# Substitutions in a nanobody against an archaeal DUF5678 domain-containing protein

Target, a DUF5678 domain-containing protein from Archaea: MGLTIEKSFQYFLDNNFDNYKEGEWIAIYEKNVIAHGLTLKKVLEKVKNEGKPLSKVLISKVKKTASYL

Starting nanobody, numbered sequentially along the chain: QVQLVESGGGLVQPGGSLRLSCAASGFTFSLYYMNWVRQPPGKGLEWVSAIRGSGGPPYYADSVEGRFTIIRDNDKKMVYLQMTSLKTEDTAVYYCARVERDVLVVDSDAYEPEGQGTQVTVSS

All structures and binding effects were predicted by a model, and experiments might show otherwise.

## Step 1: Val103→Asn

Binder Val103, which lay against target Leu54, Val57 and Ile59, was replaced with asparagine. Predicted affinity fell sharply, and the starting design remained the incumbent. The variant could not be placed reliably on the target, probably because a polar amide suited this hydrophobic patch poorly.

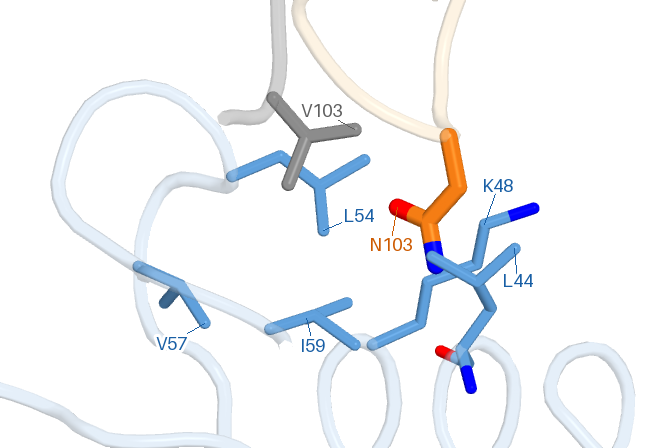
Val103→Asn laid onto the earlier design's pose, with the old side chain gray, the new one orange, and target Leu44, Lys48, Leu54, Val57 and Ile59 blue. The close-ups each come from a single predicted structure, whose polar contacts are dashed; a bond that most other predictions lack is treated as absent in the text.

## Step 2: Tyr59→Leu

Leucine replaced binder Tyr59, which touched target Glu6 and Phe9. Predicted affinity was essentially unchanged, and the substitution was not kept. Leu59 contacted only Phe9, while binder Tyr33 gained a hydrogen bond to the backbone of target Ser55. The ring at position 59 appeared dispensable.

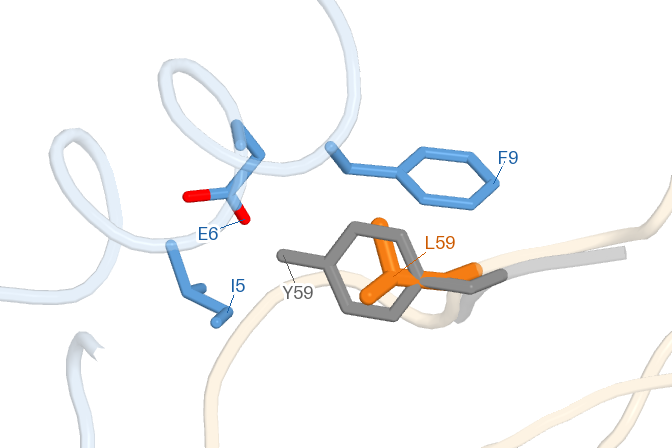
Tyr59→Leu beside target Ile5, Glu6 and Phe9.

## Step 3: Tyr59→Trp + Asp102→Arg

Binder Tyr59 contacted target Glu6 and Phe9, and binder Asp102 rested against target Ser55, their backbones hydrogen-bonded. Substituting tryptophan and arginine was predicted to destabilize the complex greatly, so the incumbent stood. No dependable binding mode emerged. The larger ring, the charge reversal or both could have been responsible.

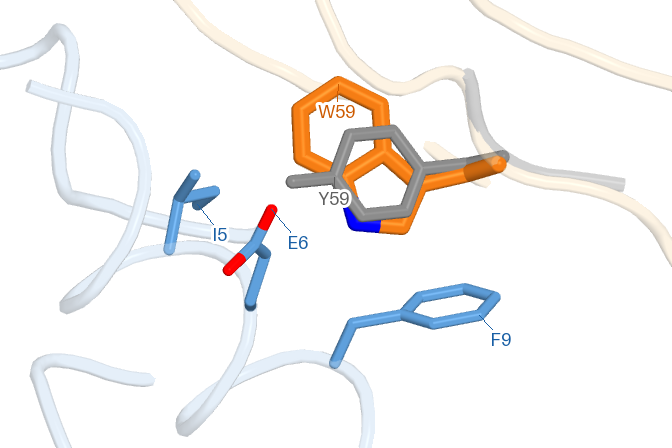
Tyr59→Trp near target Ile5, Glu6 and Phe9.

## Step 4: Leu104→Phe

Binder Leu104 touched target Ile5 and Leu58 and shared a backbone hydrogen bond with target Ile59. Phenylalanine left predicted affinity about level and was not adopted. It preserved these interactions and also reached target Phe9. Nearby rearrangements, including loss of the hydrogen bond between binder Asp102 and target Ser55, may have offset that gain.

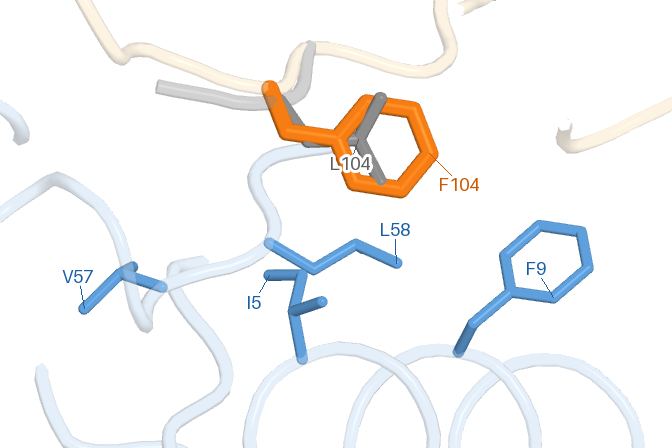
Leu104→Phe among target Ile5, Phe9, Val57 and Leu58.

## Step 5: Arg101→Asp

Binder Arg101, which only grazed target Leu54, became aspartate. Predicted affinity rose sharply, making this variant the incumbent. Asp101 formed a salt bridge with target Lys48 and lay against Leu54, although binder Glu100 lost contact with target Leu44. Reversing the charge probably turned repulsion from the lysine into attraction.

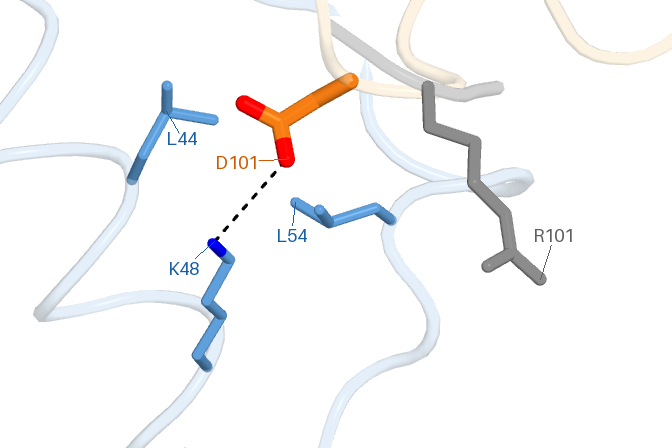
Arg101→Asp with target Leu44, Lys48 and Leu54.

## Step 6: Arg52→Ser + Tyr59→Leu

In the incumbent, Arg52 hydrogen-bonded to target Ser55, and Tyr59 touched target Ile5, Glu6 and Phe9. Changing them to serine and leucine was predicted to boost binding, and both were carried forward. Ser52 made no persistent contact, and Leu59 retained Phe9. Binder Tyr33 and Asp107 gained contacts with target Ser55 and Ser60, respectively. Removing the arginine may have let Tyr33 settle closer, but that substitution was not tested alone.

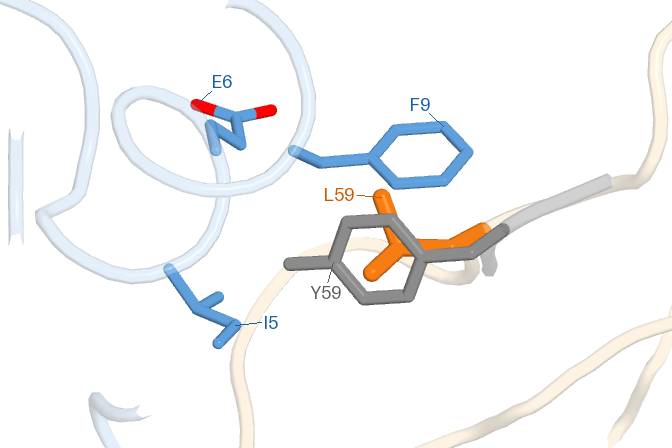
Tyr59→Leu alongside target Ile5, Glu6 and Phe9.

## Step 7: Pro57→Ser

Serine replaced binder Pro57, which rested against target Glu6. Predicted affinity increased, and the variant became the incumbent. Ser57 hydrogen-bonded to Glu6, suggesting that the carboxylate benefited from a donor that proline could not provide.

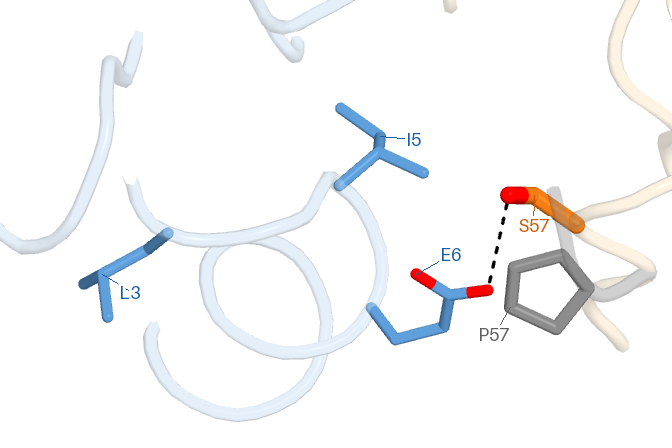
Pro57→Ser near target Leu3, Ile5 and Glu6.

## Step 8: Asp102→Ile + Val106→Thr

Binder Asp102, paired through its backbone with target Ser55, became isoleucine. Binder Val106, which touched target Phe9, Phe12 and Leu58 and paired with the Ile59 backbone, became threonine. Predicted affinity decreased, and neither was kept. Both backbone bonds survived, but Thr106 lost Phe12 and hydrogen-bonded to target Ser60. That bond may not have repaid the cost of a hydroxyl among nonpolar residues, though Ile102 could also have contributed.

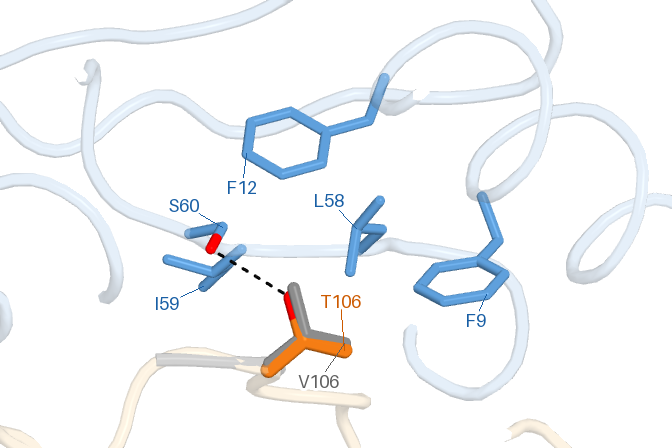
Val106→Thr among target Phe9, Phe12, Leu58, Ile59 and Ser60.

## Step 9: Ala110→Tyr

Binder Ala110, in contact with target Trp25, was changed to tyrosine. The substitution was predicted to diminish binding and was set aside. Tyr110 also reached target Leu40, but binder Val105 and Asp109 lost contact with target Ile59 and Trp25, respectively. The bulky ring probably displaced neighboring parts of the loop.

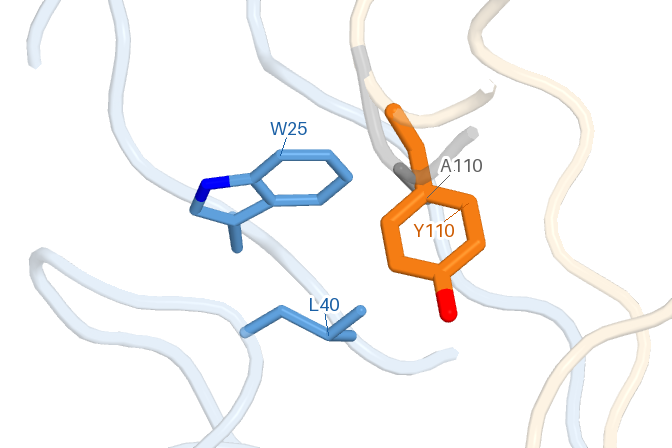
Ala110→Tyr beside target Trp25 and Leu40.

## Step 10: Tyr33→Thr

Binder Tyr33 lay against target Ser55 and hydrogen-bonded to its backbone. With threonine there, predicted affinity fell steeply, and the incumbent was retained. Thr33 had no lasting contact with the target, and binder Asp102 no longer rested against Ser55. Threonine was presumably too short to put its hydroxyl where tyrosine's had been.

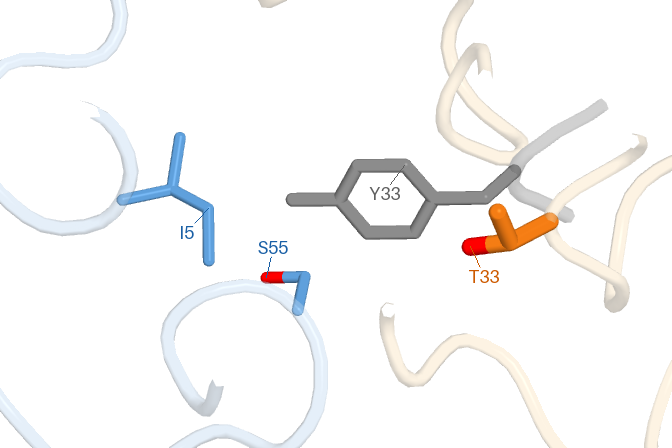
Tyr33→Thr with target Ile5 and Ser55.

## Step 11: Asp101→Ser + Asp102→Arg

Serine and arginine replaced binder Asp101, the salt-bridge partner of target Lys48, and Asp102, the backbone partner of target Ser55. The pair was predicted to destabilize the complex and was dropped. Ser101 touched target Leu44, while Arg102 only brushed target Leu54 and Ser55. Loss of the salt bridge, the backbone bond or both could explain the result.

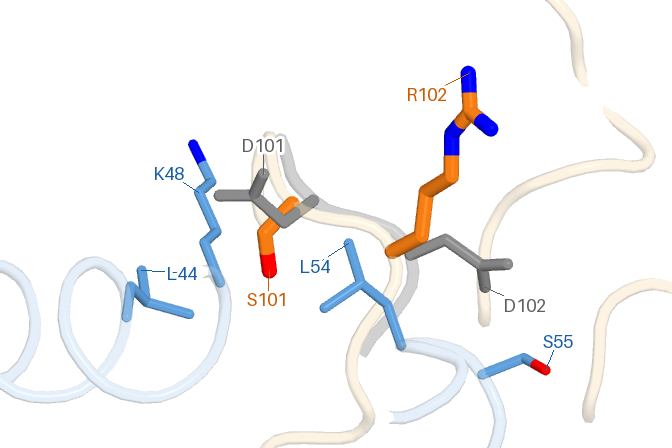
Asp101→Ser + Asp102→Arg near target Leu44, Lys48, Leu54 and Ser55.

## Step 12: Leu59→Trp

Binder Leu59, which now touched target Glu6 and Phe9, became tryptophan. Predicted affinity decreased greatly, so leucine stayed. Trp59 added target Ile5, but binder Ser57 lost its hydrogen bond to Glu6, and binder Tyr33 and Asp102 lost their packing against target Ser55. Since tyrosine and leucine had been comparable, the larger indole may have exceeded the available space.

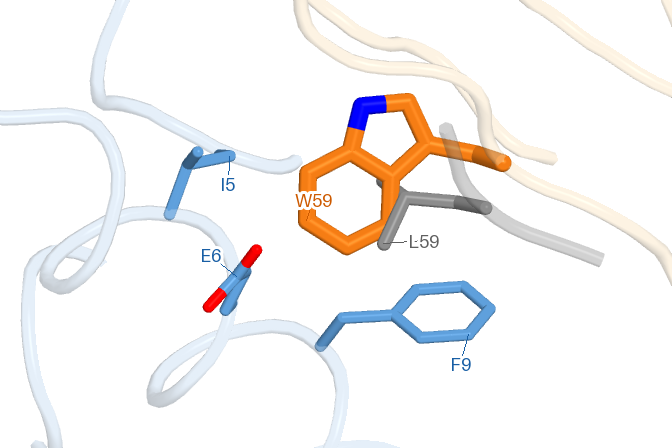
Leu59→Trp beside target Ile5, Glu6 and Phe9.

## Step 13: Ser57→Lys + Ala110→Ile

Binder Ser57 hydrogen-bonded to target Glu6, and binder Ala110 touched target Trp25. Introducing lysine and isoleucine was predicted to diminish binding severely, and neither was retained. Lys57 touched Glu6 without a hydrogen bond or salt bridge, despite the opposite charges. Ile110 reached target Leu40 while binder Val105 and Asp109 lost contacts, echoing Tyr110. Both the missing bond and crowding at 110 may have contributed.

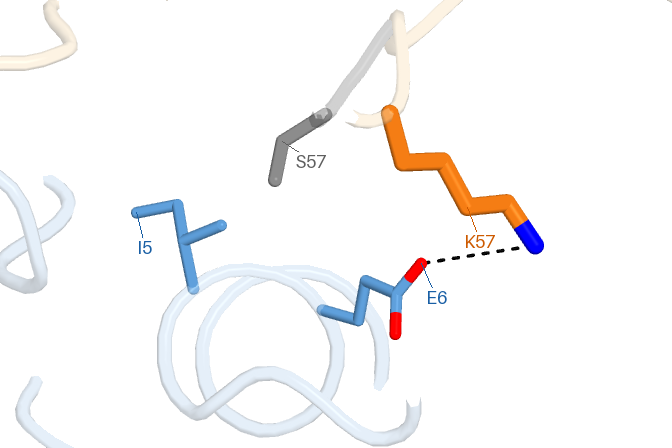
Ser57→Lys with target Ile5 and Glu6.

## Step 14: Leu104→Tyr

Tyrosine replaced binder Leu104, which contacted target Ile5 and Leu58 and bonded to the backbones of target Val57 and Ile59. A large fall in predicted affinity left the incumbent in place. Tyr104 touched target Ser55 instead of Leu58 and lost the Val57 bond, and binder Ser57 lost its bond to target Glu6. Phenylalanine had been tolerated in the starting design, so the hydroxyl was a likelier cause than the ring.

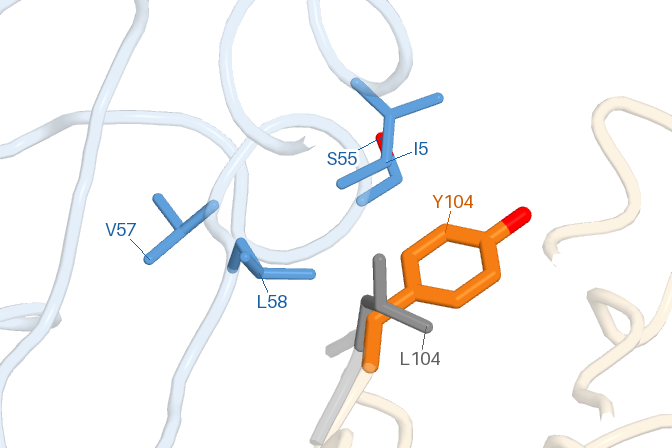
Leu104→Tyr among target Ile5, Ser55, Val57 and Leu58.

## Step 15: Val106→Met

Binder Val106, seated against target Phe9, Phe12 and Leu58, became methionine. Predicted affinity fell, and valine was retained. Met106 kept those contacts and the backbone bond to target Ile59, but binder Trp47 lost contact with Phe9. The longer side chain may have disturbed packing around that ring.

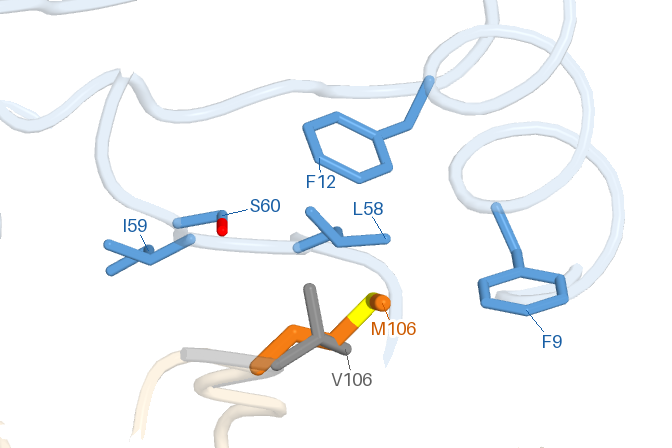
Val106→Met with target Phe9, Phe12, Leu58, Ile59 and Ser60.

## Step 16: Tyr32→His + Asp101→Gly

Binder Tyr32, which had no consistent target contact, became histidine, and binder Asp101, paired with target Lys48, became glycine. Together they were predicted to diminish binding and were not adopted. Neither new residue engaged the target steadily. The missing salt bridge was a plausible cause, although an indirect effect of His32 could not be excluded.

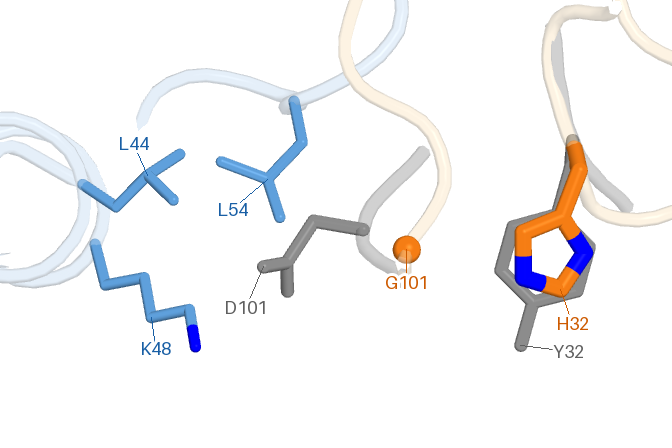
Tyr32→His + Asp101→Gly, shown with target Leu44, Lys48 and Leu54.

## Step 17: Asp101→Thr

Threonine alone replaced binder Asp101, the partner of target Lys48. Predicted affinity decreased, and the incumbent stood. Thr101 touched target Leu44 but formed no salt bridge. Consistent with the serine and glycine variants, this suggested that negative charge mattered more here than extra packing.

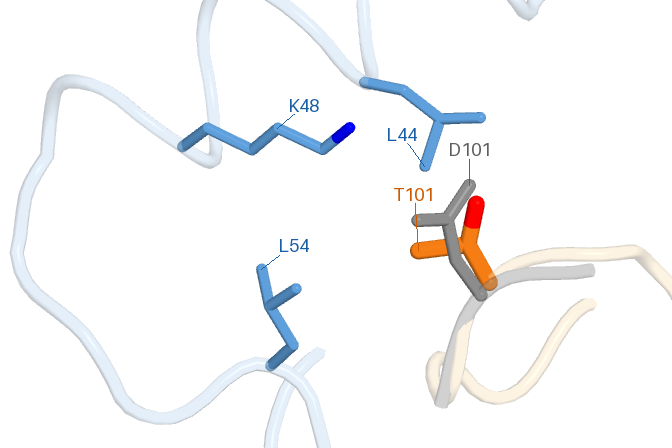
Asp101→Thr near target Leu44, Lys48 and Leu54.

## Final design and what the predictions favored

The best design carried Arg52→Ser + Pro57→Ser + Tyr59→Leu + Arg101→Asp. Its predicted affinity was far above that of the starting nanobody, and its interface was modelled with confidence.

Final sequence: QVQLVESGGGLVQPGGSLRLSCAASGFTFSLYYMNWVRQPPGKGLEWVSAISGSGGSPLYADSVEGRFTIIRDNDKKMVYLQMTSLKTEDTAVYYCARVEDDVLVVDSDAYEPEGQGTQVTVSS

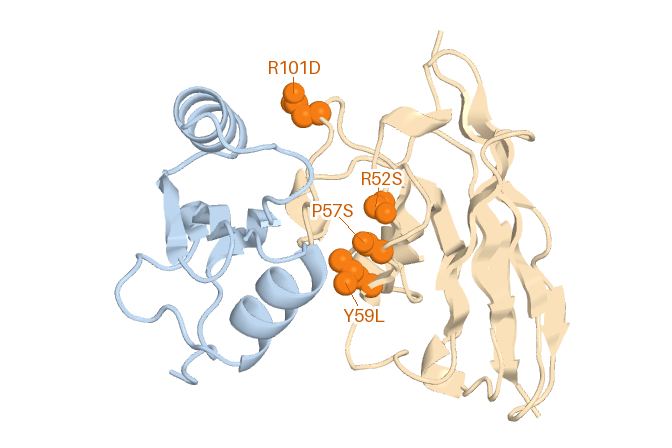
The whole final complex, with the target pale blue, the binder pale orange and side chains that differ from the start as orange spheres.

The predictions favored a binder loop whose residues 102, 104 and 106 paired through their backbones with target Ser55, Val57 and Ile59. Its core needed nonpolar side chains of fitting size: valine at 103, leucine (or, in the starting design, phenylalanine) at 104, and valine at 106 against target Phe9, Phe12 and Leu58. Binder Trp47 and Leu59 also covered Phe9, and a small Ala110 suited target Trp25.

Around this core, the predictions favored an acidic residue at binder position 101 facing target Lys48, a short hydrogen-bond donor at 57 for target Glu6, and tyrosine at 33 to reach target Ser55. Binder Asp107 and Asp109 formed salt bridges with target Lys63 and Lys61, respectively, but were never varied.

The predictions disfavored polar groups at binder positions 103 and 104, loss of the negative charge at 101, and oversized residues such as Trp59, Met106 and Tyr110. Asp102 was replaced only alongside other substitutions, each time with lower predicted affinity. Larger side chains that reached additional target residues generally did so at the expense of existing interactions.